Tuning an antibody against an Exiguobacterium DUF2187 protein

The target, a DUF2187 domain-containing protein from Exiguobacterium (possibly a single domain of it): MGVSEEFLVGDIVKSTREGWVAEVTAVLTNTVIGDVSIMEEFQQLGLEFEKQVLLKSELELIERAS

The starting antibody Fv: VH: QVQLQESGPGLVKPSETLSLTCTVSGGPIRSGLFNWGWIRQPPGKGLEWIGSINRSGSTNYNPSLKSRVTISVDTSKNQFSLKMNSMTAADTAVYYCARLQRLFSYDSTSSPSTYINYWGQGTLVTVSS VL: QSALTQPPSVSGAPGQRVAISCTGSSANIGAGNPVHWYQQLPRTAPKLLIYGNDKRPSGVPDRFSGSQSGTSASLVITGLQPEDEADYFCQSTDSSTGAVVFGTGTKVTVL

Backbone model:
Amino acid sequence: MGVSEEFLVGDIVKSTREGWVAEVTAVLTNTVIGDVSIMEEFQQLGLEFEKQVLLKSELELIERAS
Amino acid sequence: QVQLQESGPGLVKPSETLSLTCTVSGGPIRSGLFNWGWIRQPPGKGLEWIGSINRSGSTNYNPSLKSRVTISVDTSKNQFSLKMNSMTAADTAVYYCARLQRLFSYDSTSSPSTYINYWGQGTLVTVSS
Amino acid sequence: QSALTQPPSVSGAPGQRVAISCTGSSANIGAGNPVHWYQQLPRTAPKLLIYGNDKRPSGVPDRFSGSQSGTSASLVITGLQPEDEADYFCQSTDSSTGAVVFGTGTKVTVL
Repeated sequence: MGVSEEFLVGDIVKSTREGWVAEVTAVLTNTVIGDVSIMEEFQQLGLEFEKQVLLKSELELIERAS
Repeated sequence: QVQLQESGPGLVKPSETLSLTCTVSGGPIRSGLFNWGWIRQPPGKGLEWIGSINRSGSTNYNPSLKSRVTISVDTSKNQFSLKMNSMTAADTAVYYCARLQRLFSYDSTSSPSTYINYWGQGTLVTVSS
Repeated sequence: QSALTQPPSVSGAPGQRVAISCTGSSANIGAGNPVHWYQQLPRTAPKLLIYGNDKRPSGVPDRFSGSQSGTSASLVITGLQPEDEADYFCQSTDSSTGAVVFGTGTKVTVL
């Protein structure tokens, strides 16, 4: 894995598969729930696209939760 | 529903320091989705950006005001604050706090562009002897 | 650049179309930074009307539309209504400083 295994709620992460940037809202065993509404390209999409399931093995940390 | 409410004195003497606090309800300041800003509007005039702060305390100030301005954040109280030194009559204005939408792109670069999706109701600050 | 230029006022009769220009420079709108618009009703705080040049938040009527070209942007109100009488401000970002830049404001009068 190219990223720490300890993701935290509030972390800003990038999915290397989708290229999406998200805020982590929940941390599961192998995945996180990420809010992708921070992406400029998704500002027009509906609410059901805001939360995405992302594999931890494909995440880069962009900004640690404060 | 997110709400922002300014609080502080409405009258400040010349040369003194303005101190305002914005209390945020309906959502946490520590969210990485947003930055927090201050804007002012002299009576009958346009809007002037003062500056912003992120959840970690990093600031971005209007260069013309930077020498007199300090913005701070207290995530435990869900508040952020403005201090502005050396007030003069030209600083008389309605002061607004604001929530700014953070944006990112596919290249993982935080966008320099932002917009204000929520404004406080504003508080008039008069600078008078 | 310290401000985006807007006409001080525009007017129209109910049902008419009005347009508000917002002129910037290569340092802001011309650098590819989007334009946002705010409506300020008398004695109230501004509220978001258009973001990202042309996008409407939920609750904003479709008679409001925005566009951007070159170093300028435009807000168009079709089917003008009495409640549209307000001040309108555009906003972008200065690429060199990252600072928010507001327009000078336009008063819309409904005749």

The site spanned target strand residues, including Lys14, Val21, Glu23 and Glu63, and a loop running through Ile38 to Gln44. The antibody's heavy chain (HC) made most of the contacts, largely through CDR-H3, while its light chain (LC) reached Gln43 and Gln44. Numbering is sequential along each chain, and residues without an HC or LC label belong to the target. All structures and binding effects here are a model's predictions, not measurements.

Round 1 tried HC Arg55Ile/Phe104Ile and LC Tyr51Gln. HC Arg55 had formed salt bridges with Glu23 and Glu63, HC Phe104 had rested on Val21 and Ile38, and LC Tyr51 had touched Gln43. Predicted affinity decreased sharply. The model could not place the variant reliably, perhaps because charge pairing and aromatic packing vanished together.

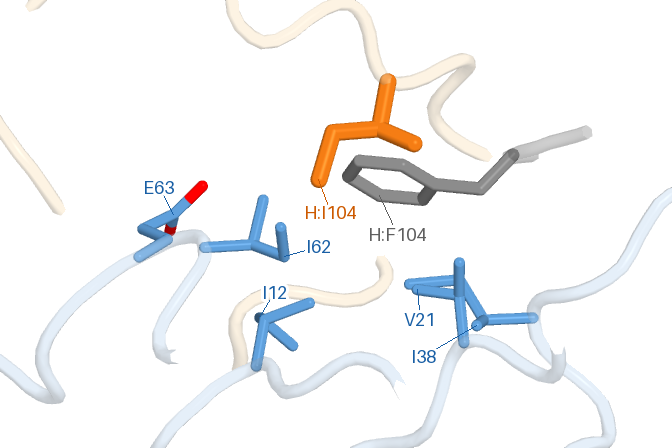
HC Phe104Ile on the earlier pose near Val21 and Ile38, with the old side chain gray, the new one orange and target residues blue. Only one of the repeated predictions is pictured each time, with dashes for its possible hydrogen bonds; a bond that most other predictions lack is treated as absent in the text.

Round 2, again from the starting design, made HC Gly32Met/Arg55Tyr/Phe104Met, adding a change at HC Gly32, whose backbone had hydrogen-bonded to Glu23. The set was expected to hurt badly. No dependable pose emerged, though flexible methionine may be a poor substitute for a flat ring.

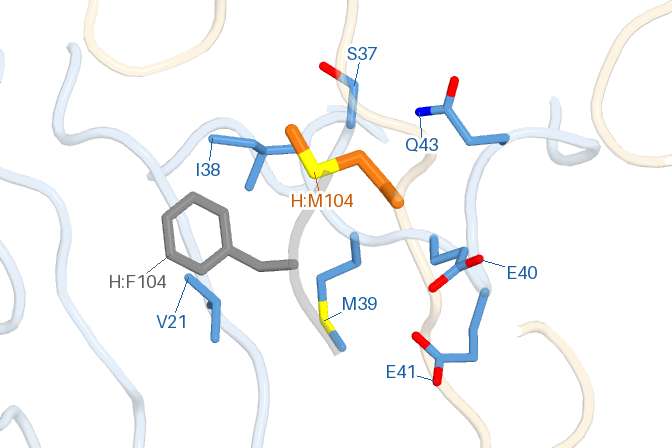
HC Phe104Met overlaid on the earlier pose, near Val21, Ile38 and Glu40.

HC Ser31Met/Arg102Lys and LC Lys55Arg followed in round 3. The original residues had, respectively, hydrogen-bonded to Glu23, paired with Glu63 and leaned on Gln44. The result was predicted to be strongly deleterious. Every charge was preserved, yet the pose became uncertain, leaving the cause unclear.

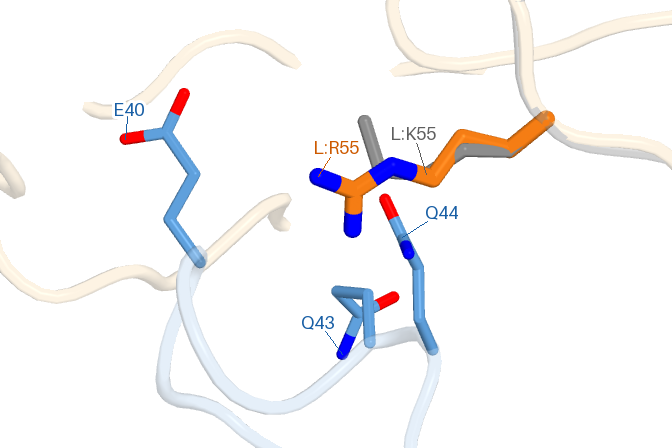
LC Lys55Arg overlaid on the earlier pose, beside Glu40, Gln43 and Gln44.

Round 4 introduced HC Leu33Tyr/Leu103Trp/Ser108Glu. HC Leu33 had lain against Glu23 and Ile38, HC Leu103 against Glu40 and Gln43, and HC Ser108 had hydrogen-bonded to Lys14. Predicted affinity fell steeply. With no trustworthy pose, crowding by the larger rings is only a guess.

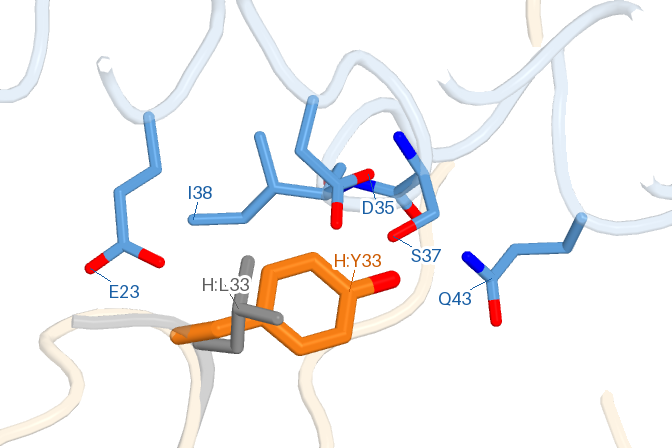
HC Leu33Tyr on the earlier pose, near Glu23, Asp35 and Ile38.

In round 5, HC Gln101Leu/Leu103Ile/Phe104Leu changed a glutamine that grazed Ser37 and Gln43, along with the two residues lying on Ile38, Glu40 and their neighbors. This was expected to hurt considerably. The binding mode was unresolved, but hydrophobicity alone seemed insufficient here.

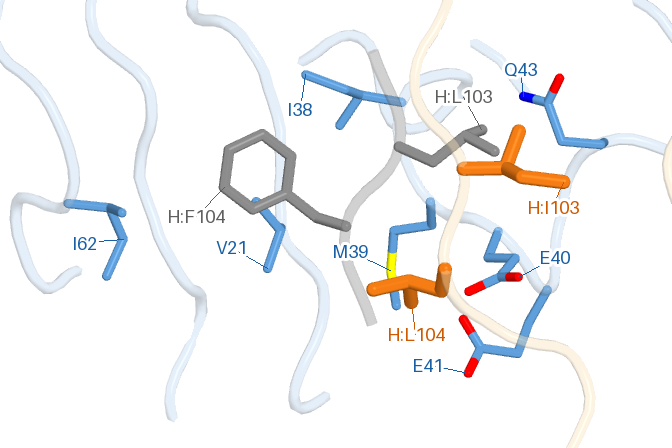
HC Leu103Ile/Phe104Leu on the earlier pose, near Val21, Ile38 and Glu40.

Round 6 tested HC Ser105Trp/Tyr106Ser/Ser108Gln. HC Ser105 had only brushed the target, HC Tyr106 had covered Gly19, Trp20, Met39 and Glu41, and HC Ser108 had bonded to Lys14. The prediction was a large loss of affinity. No clear pose formed, plausibly because serine cannot cover the surface a ring does.

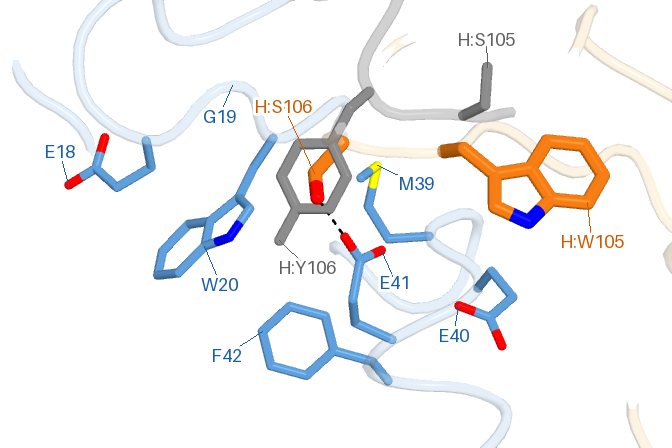
HC Ser105Trp/Tyr106Ser with Gly19, Trp20, Met39 and Glu41.

Round 7 combined HC Leu33Gly/Arg55Gln/Tyr106Ser, at positions that had touched Ile38, the Glu23 and Glu63 pair, and the Trp20 patch. It was predicted to be severely deleterious. The pose was again unreliable, and all three mutations trimmed side chains that had made contacts.

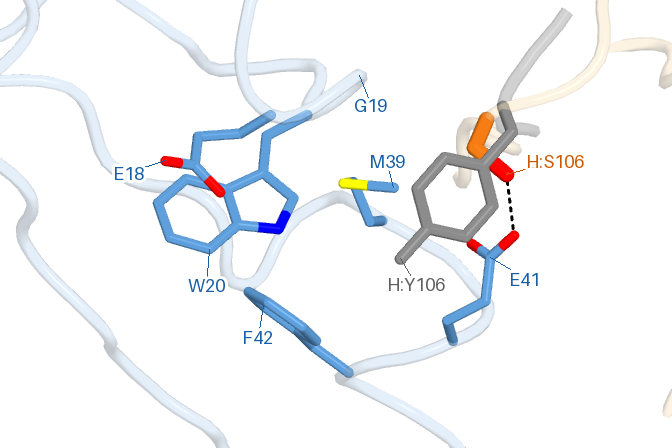
HC Tyr106Ser near Gly19, Trp20 and Met39.

Round 8 brought HC Phe104Trp/Tyr106Phe/Tyr115Arg, altering the rings on Val21 and Trp20 and a tyrosine hydrogen-bonded to Gln43. Predicted affinity increased, and all three mutations entered the current lead. HC Trp104 kept the backbone hydrogen bonds to Ile38 and Glu40 while reaching Ile12. HC Phe106 added Phe42 to its patch, and HC Arg115 formed a salt bridge with Glu40. Broader packing and a matched charge probably outweighed the CDR-H1 contacts lost at Glu23.

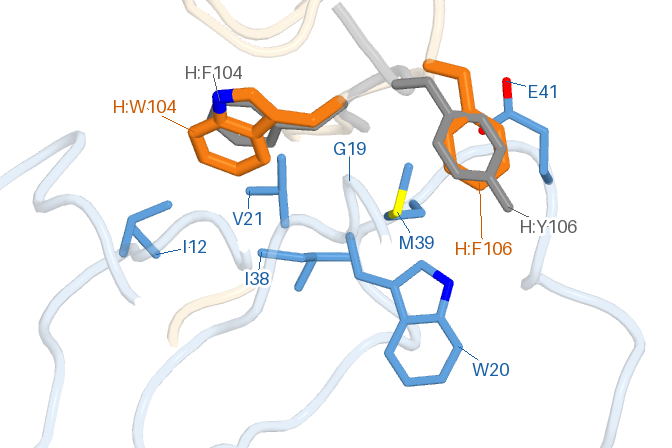
HC Phe104Trp/Tyr106Phe with Ile12, Trp20, Val21, Ile38 and Met39.

Round 9 applied HC Thr109Ser/Ser110Tyr/Thr114Val to that lead. HC Thr109 had touched Lys14 and Val21, HC Ser110 had skimmed Ile62, and HC Thr114 had no lasting contact. The set was expected to help and was carried forward. HC Tyr110 lay across Glu60 and Ile62 and hydrogen-bonded to Glu60, a plausible source of the gain. HC Ser109 retained only packing on Lys14, and HC Val114 stayed off the target.

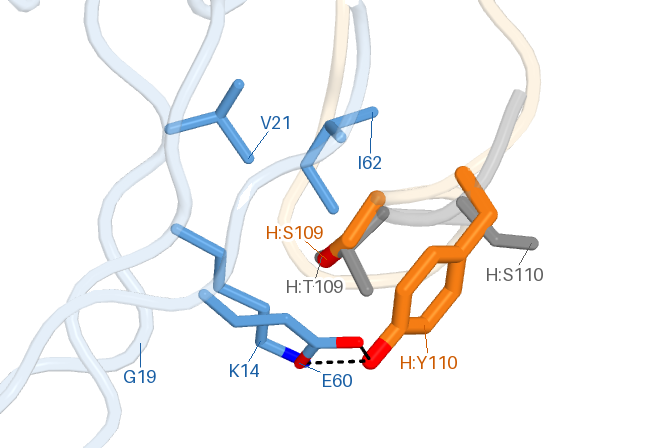
HC Thr109Ser/Ser110Tyr with Lys14, Val21, Glu60 and Ile62.

Next came HC Leu33Asn/Arg55Asn/Arg115His in round 10. In the current lead, HC Leu33 sat on Glu23 and Ile38, HC Arg55 hydrogen-bonded to Gly10 and Ser66, and HC Arg115 to Gln43. Predicted affinity dropped heavily. HC Asn33 kept only Ile38, and the other two lost steady contact, probably for lack of reach.

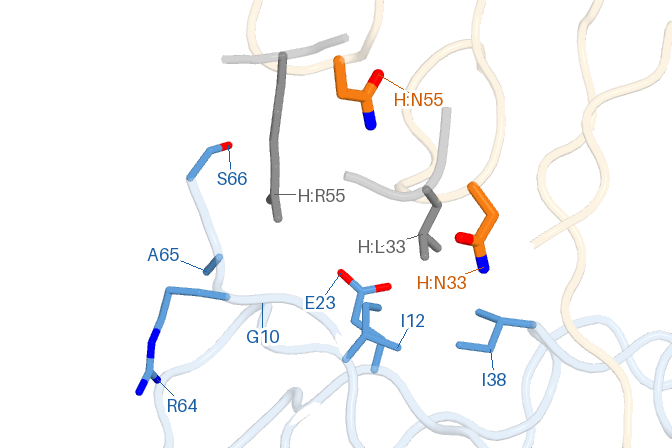
HC Leu33Asn/Arg55Asn with Gly10, Glu23, Ile38 and Ser66.

Round 11 tried HC Ser56Lys/Arg102Asn and LC Lys55Arg, replacing a glancing contact with Ser66, a salt bridge to Glu63 and packing on Gln44. These were expected to hurt greatly. The model found no convincing pose; asparagine's inability to form that salt bridge may have contributed.

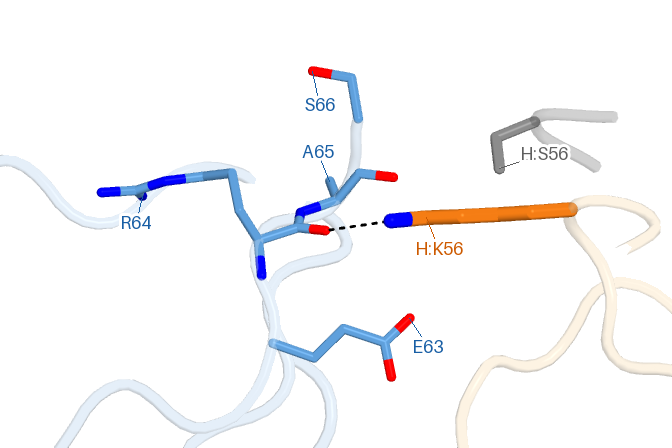
HC Ser56Lys near Glu63, Arg64, Ala65 and Ser66.

Round 12 joined HC Ser56Lys/Leu103Tyr with LC Lys55Leu. Besides the positions near Ser66 and Gln44, this altered HC Leu103, by now nestled against Ile38, Glu40 and Gln43. A strongly deleterious effect was predicted. HC Lys56 found no partner, LC Leu55 touched Glu40 and Gln44, and HC Tyr103 kept only Glu40, suggesting that leucine fitted this spot better.

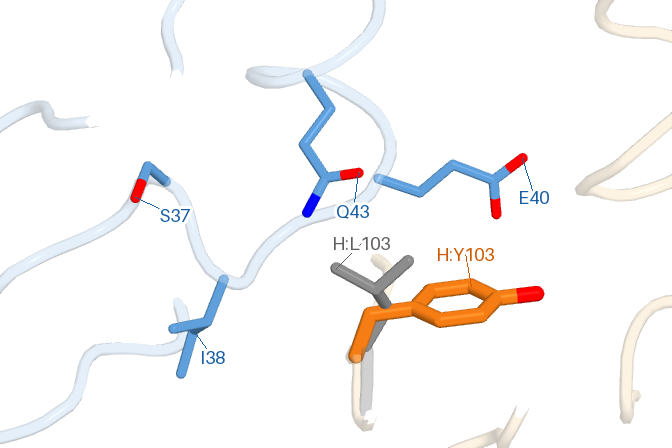
HC Leu103Tyr with Ser37, Ile38, Glu40 and Gln43.

Round 13 made HC Gly32Asn/Asn54Arg/Arg55His. The first two positions had no stable contact, while HC Arg55 bonded to Gly10 and Ser66. The combination was predicted to be beneficial and became the current lead. HC Arg54 formed a salt bridge with Glu63, and HC Asn32 and HC His55 both hydrogen-bonded to Ser66. Unlike earlier replacements of HC Arg55, this one came with a new arginine next door, which may have made it tolerable.

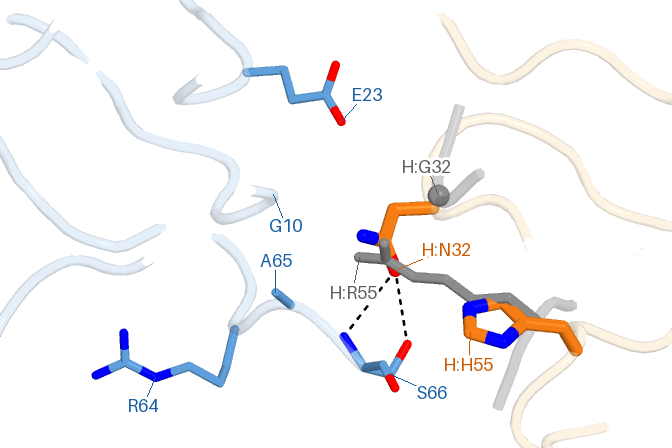
HC Gly32Asn/Arg55His with Gly10, Glu23 and Ser66.

Round 14 tested HC Ser105Asp/Ser109Thr and LC Pro34Thr. HC Ser105 and LC Pro34 had both touched Glu40, and HC Ser109 had touched Lys14. Predicted affinity decreased greatly. The threonines gained hydrogen bonds to Lys14 and Glu40, but HC Asp105 sat near the like-charged Glu41. Repulsion is a likely factor, together with hydrogen bonds lost at Ser66.

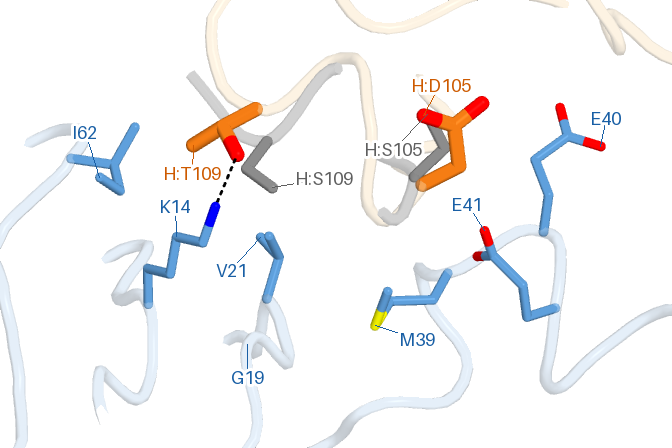
HC Ser105Asp/Ser109Thr with Lys14, Glu40 and Glu41.

In round 15, HC Leu33Arg/Trp104Phe/Phe106Tyr changed the leucine on Glu23 and Ile38 and restored the original rings over Val21 and Trp20. This was expected to hurt. HC Arg33 gained salt bridges to Glu23 and Asp35, and HC Phe104 kept the same partners. HC Tyr106 hydrogen-bonded to Trp20 but lost Phe42, and bonds to Ser66 disappeared elsewhere. These mixed changes do not single out a cause.

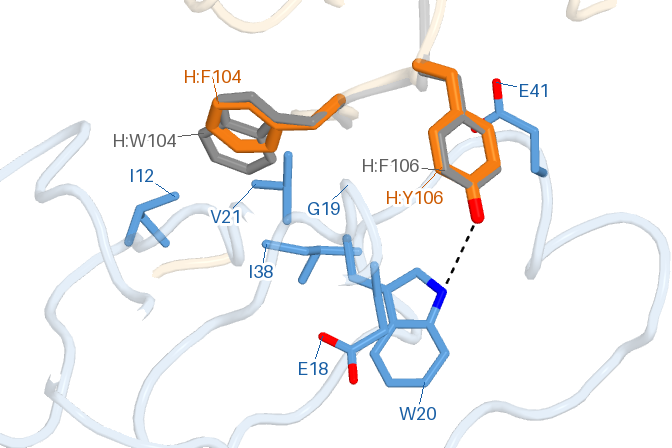
HC Trp104Phe/Phe106Tyr with Ile12, Trp20, Val21 and Ile38.

Round 16 introduced HC Arg102Leu/Tyr110Trp/Ser113Thr. HC Arg102 had paired with Glu63, HC Tyr110 had spanned Lys14, Glu60 and Ile62, and HC Ser113 had brushed Glu40. Predicted affinity declined sharply. HC Leu102 merely grazed Ile38, HC Trp110 shifted onto Leu61 and Ile62, and HC Thr113 lost contact. Giving up the interactions with both Glu63 and Glu60 was probably costly.

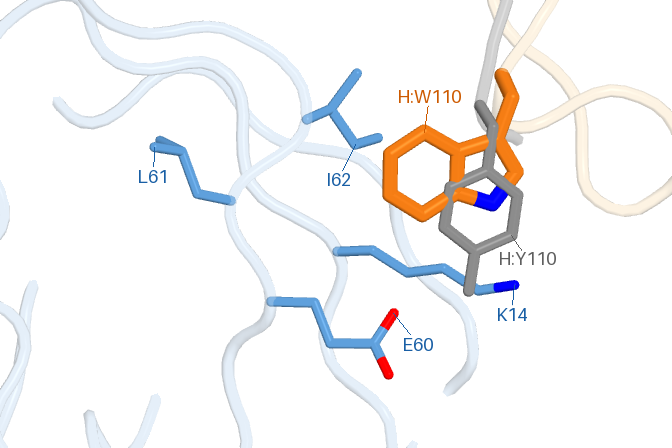
HC Tyr110Trp with Lys14, Glu60, Leu61 and Ile62.

Round 17 tried HC Arg54His/Tyr110Ile and LC Lys55Asn, at residues that had paired with Glu63, bonded to Glu60, and lightly touched Glu40 and Gln43. The set was predicted to be deleterious. All three replacements made only faint contact, so the lost salt bridge and tyrosine interactions are likely explanations.

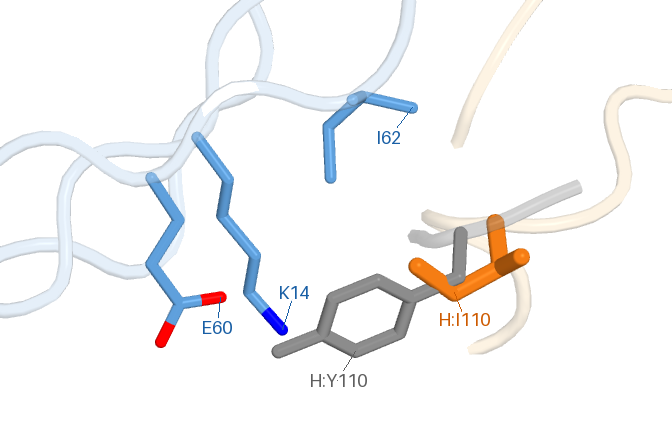
HC Tyr110Ile with Lys14, Glu60 and Ile62.

The best design was the lead from round 13, carrying HC Gly32Asn/Asn54Arg/Arg55His/Phe104Trp/Tyr106Phe/Thr109Ser/Ser110Tyr/Thr114Val/Tyr115Arg. Its modelled interface was confident, and its predicted affinity was far above that of the start.

The final sequence: VH: QVQLQESGPGLVKPSETLSLTCTVSGGPIRSNLFNWGWIRQPPGKGLEWIGSIRHSGSTNYNPSLKSRVTISVDTSKNQFSLKMNSMTAADTAVYYCARLQRLWSFDSSYSPSVRINYWGQGTLVTVSS VL: QSALTQPPSVSGAPGQRVAISCTGSSANIGAGNPVHWYQQLPRTAPKLLIYGNDKRPSGVPDRFSGSQSGTSASLVITGLQPEDEADYFCQSTDSSTGAVVFGTGTKVTVL

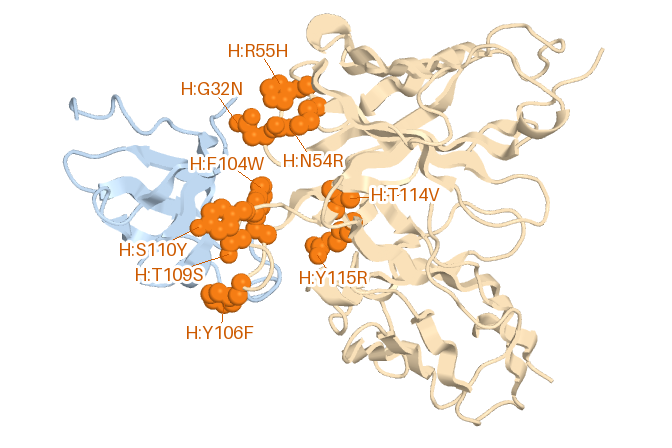
The final complex, with the target pale blue, the antibody pale orange and the mutated side chains as orange spheres.

Mutations always came in groups, so no single one can claim the credit. Still, the predictions favor an aromatic core in CDR-H3: HC Trp104 over Ile12, Val21 and Ile38, with its backbone bonded to the target loop, and HC Phe106 over Gly19, Trp20, Met39 and Phe42. HC Tyr110 suits Glu60 and Ile62 by offering both a ring and a hydroxyl. Around that core, the predictions favor arginines at HC 54 and 102 for Glu63 and at HC 115 for Glu40, hydrogen-bonding residues at HC 32 and 55 for Ser66, and leucines at HC 33 and 103 against Ile38. They argue against non-aromatic residues at HC 104 or 106, bulky rings in place of those leucines, an acidic side chain near Glu41, and removing an arginine without replacing its contacts.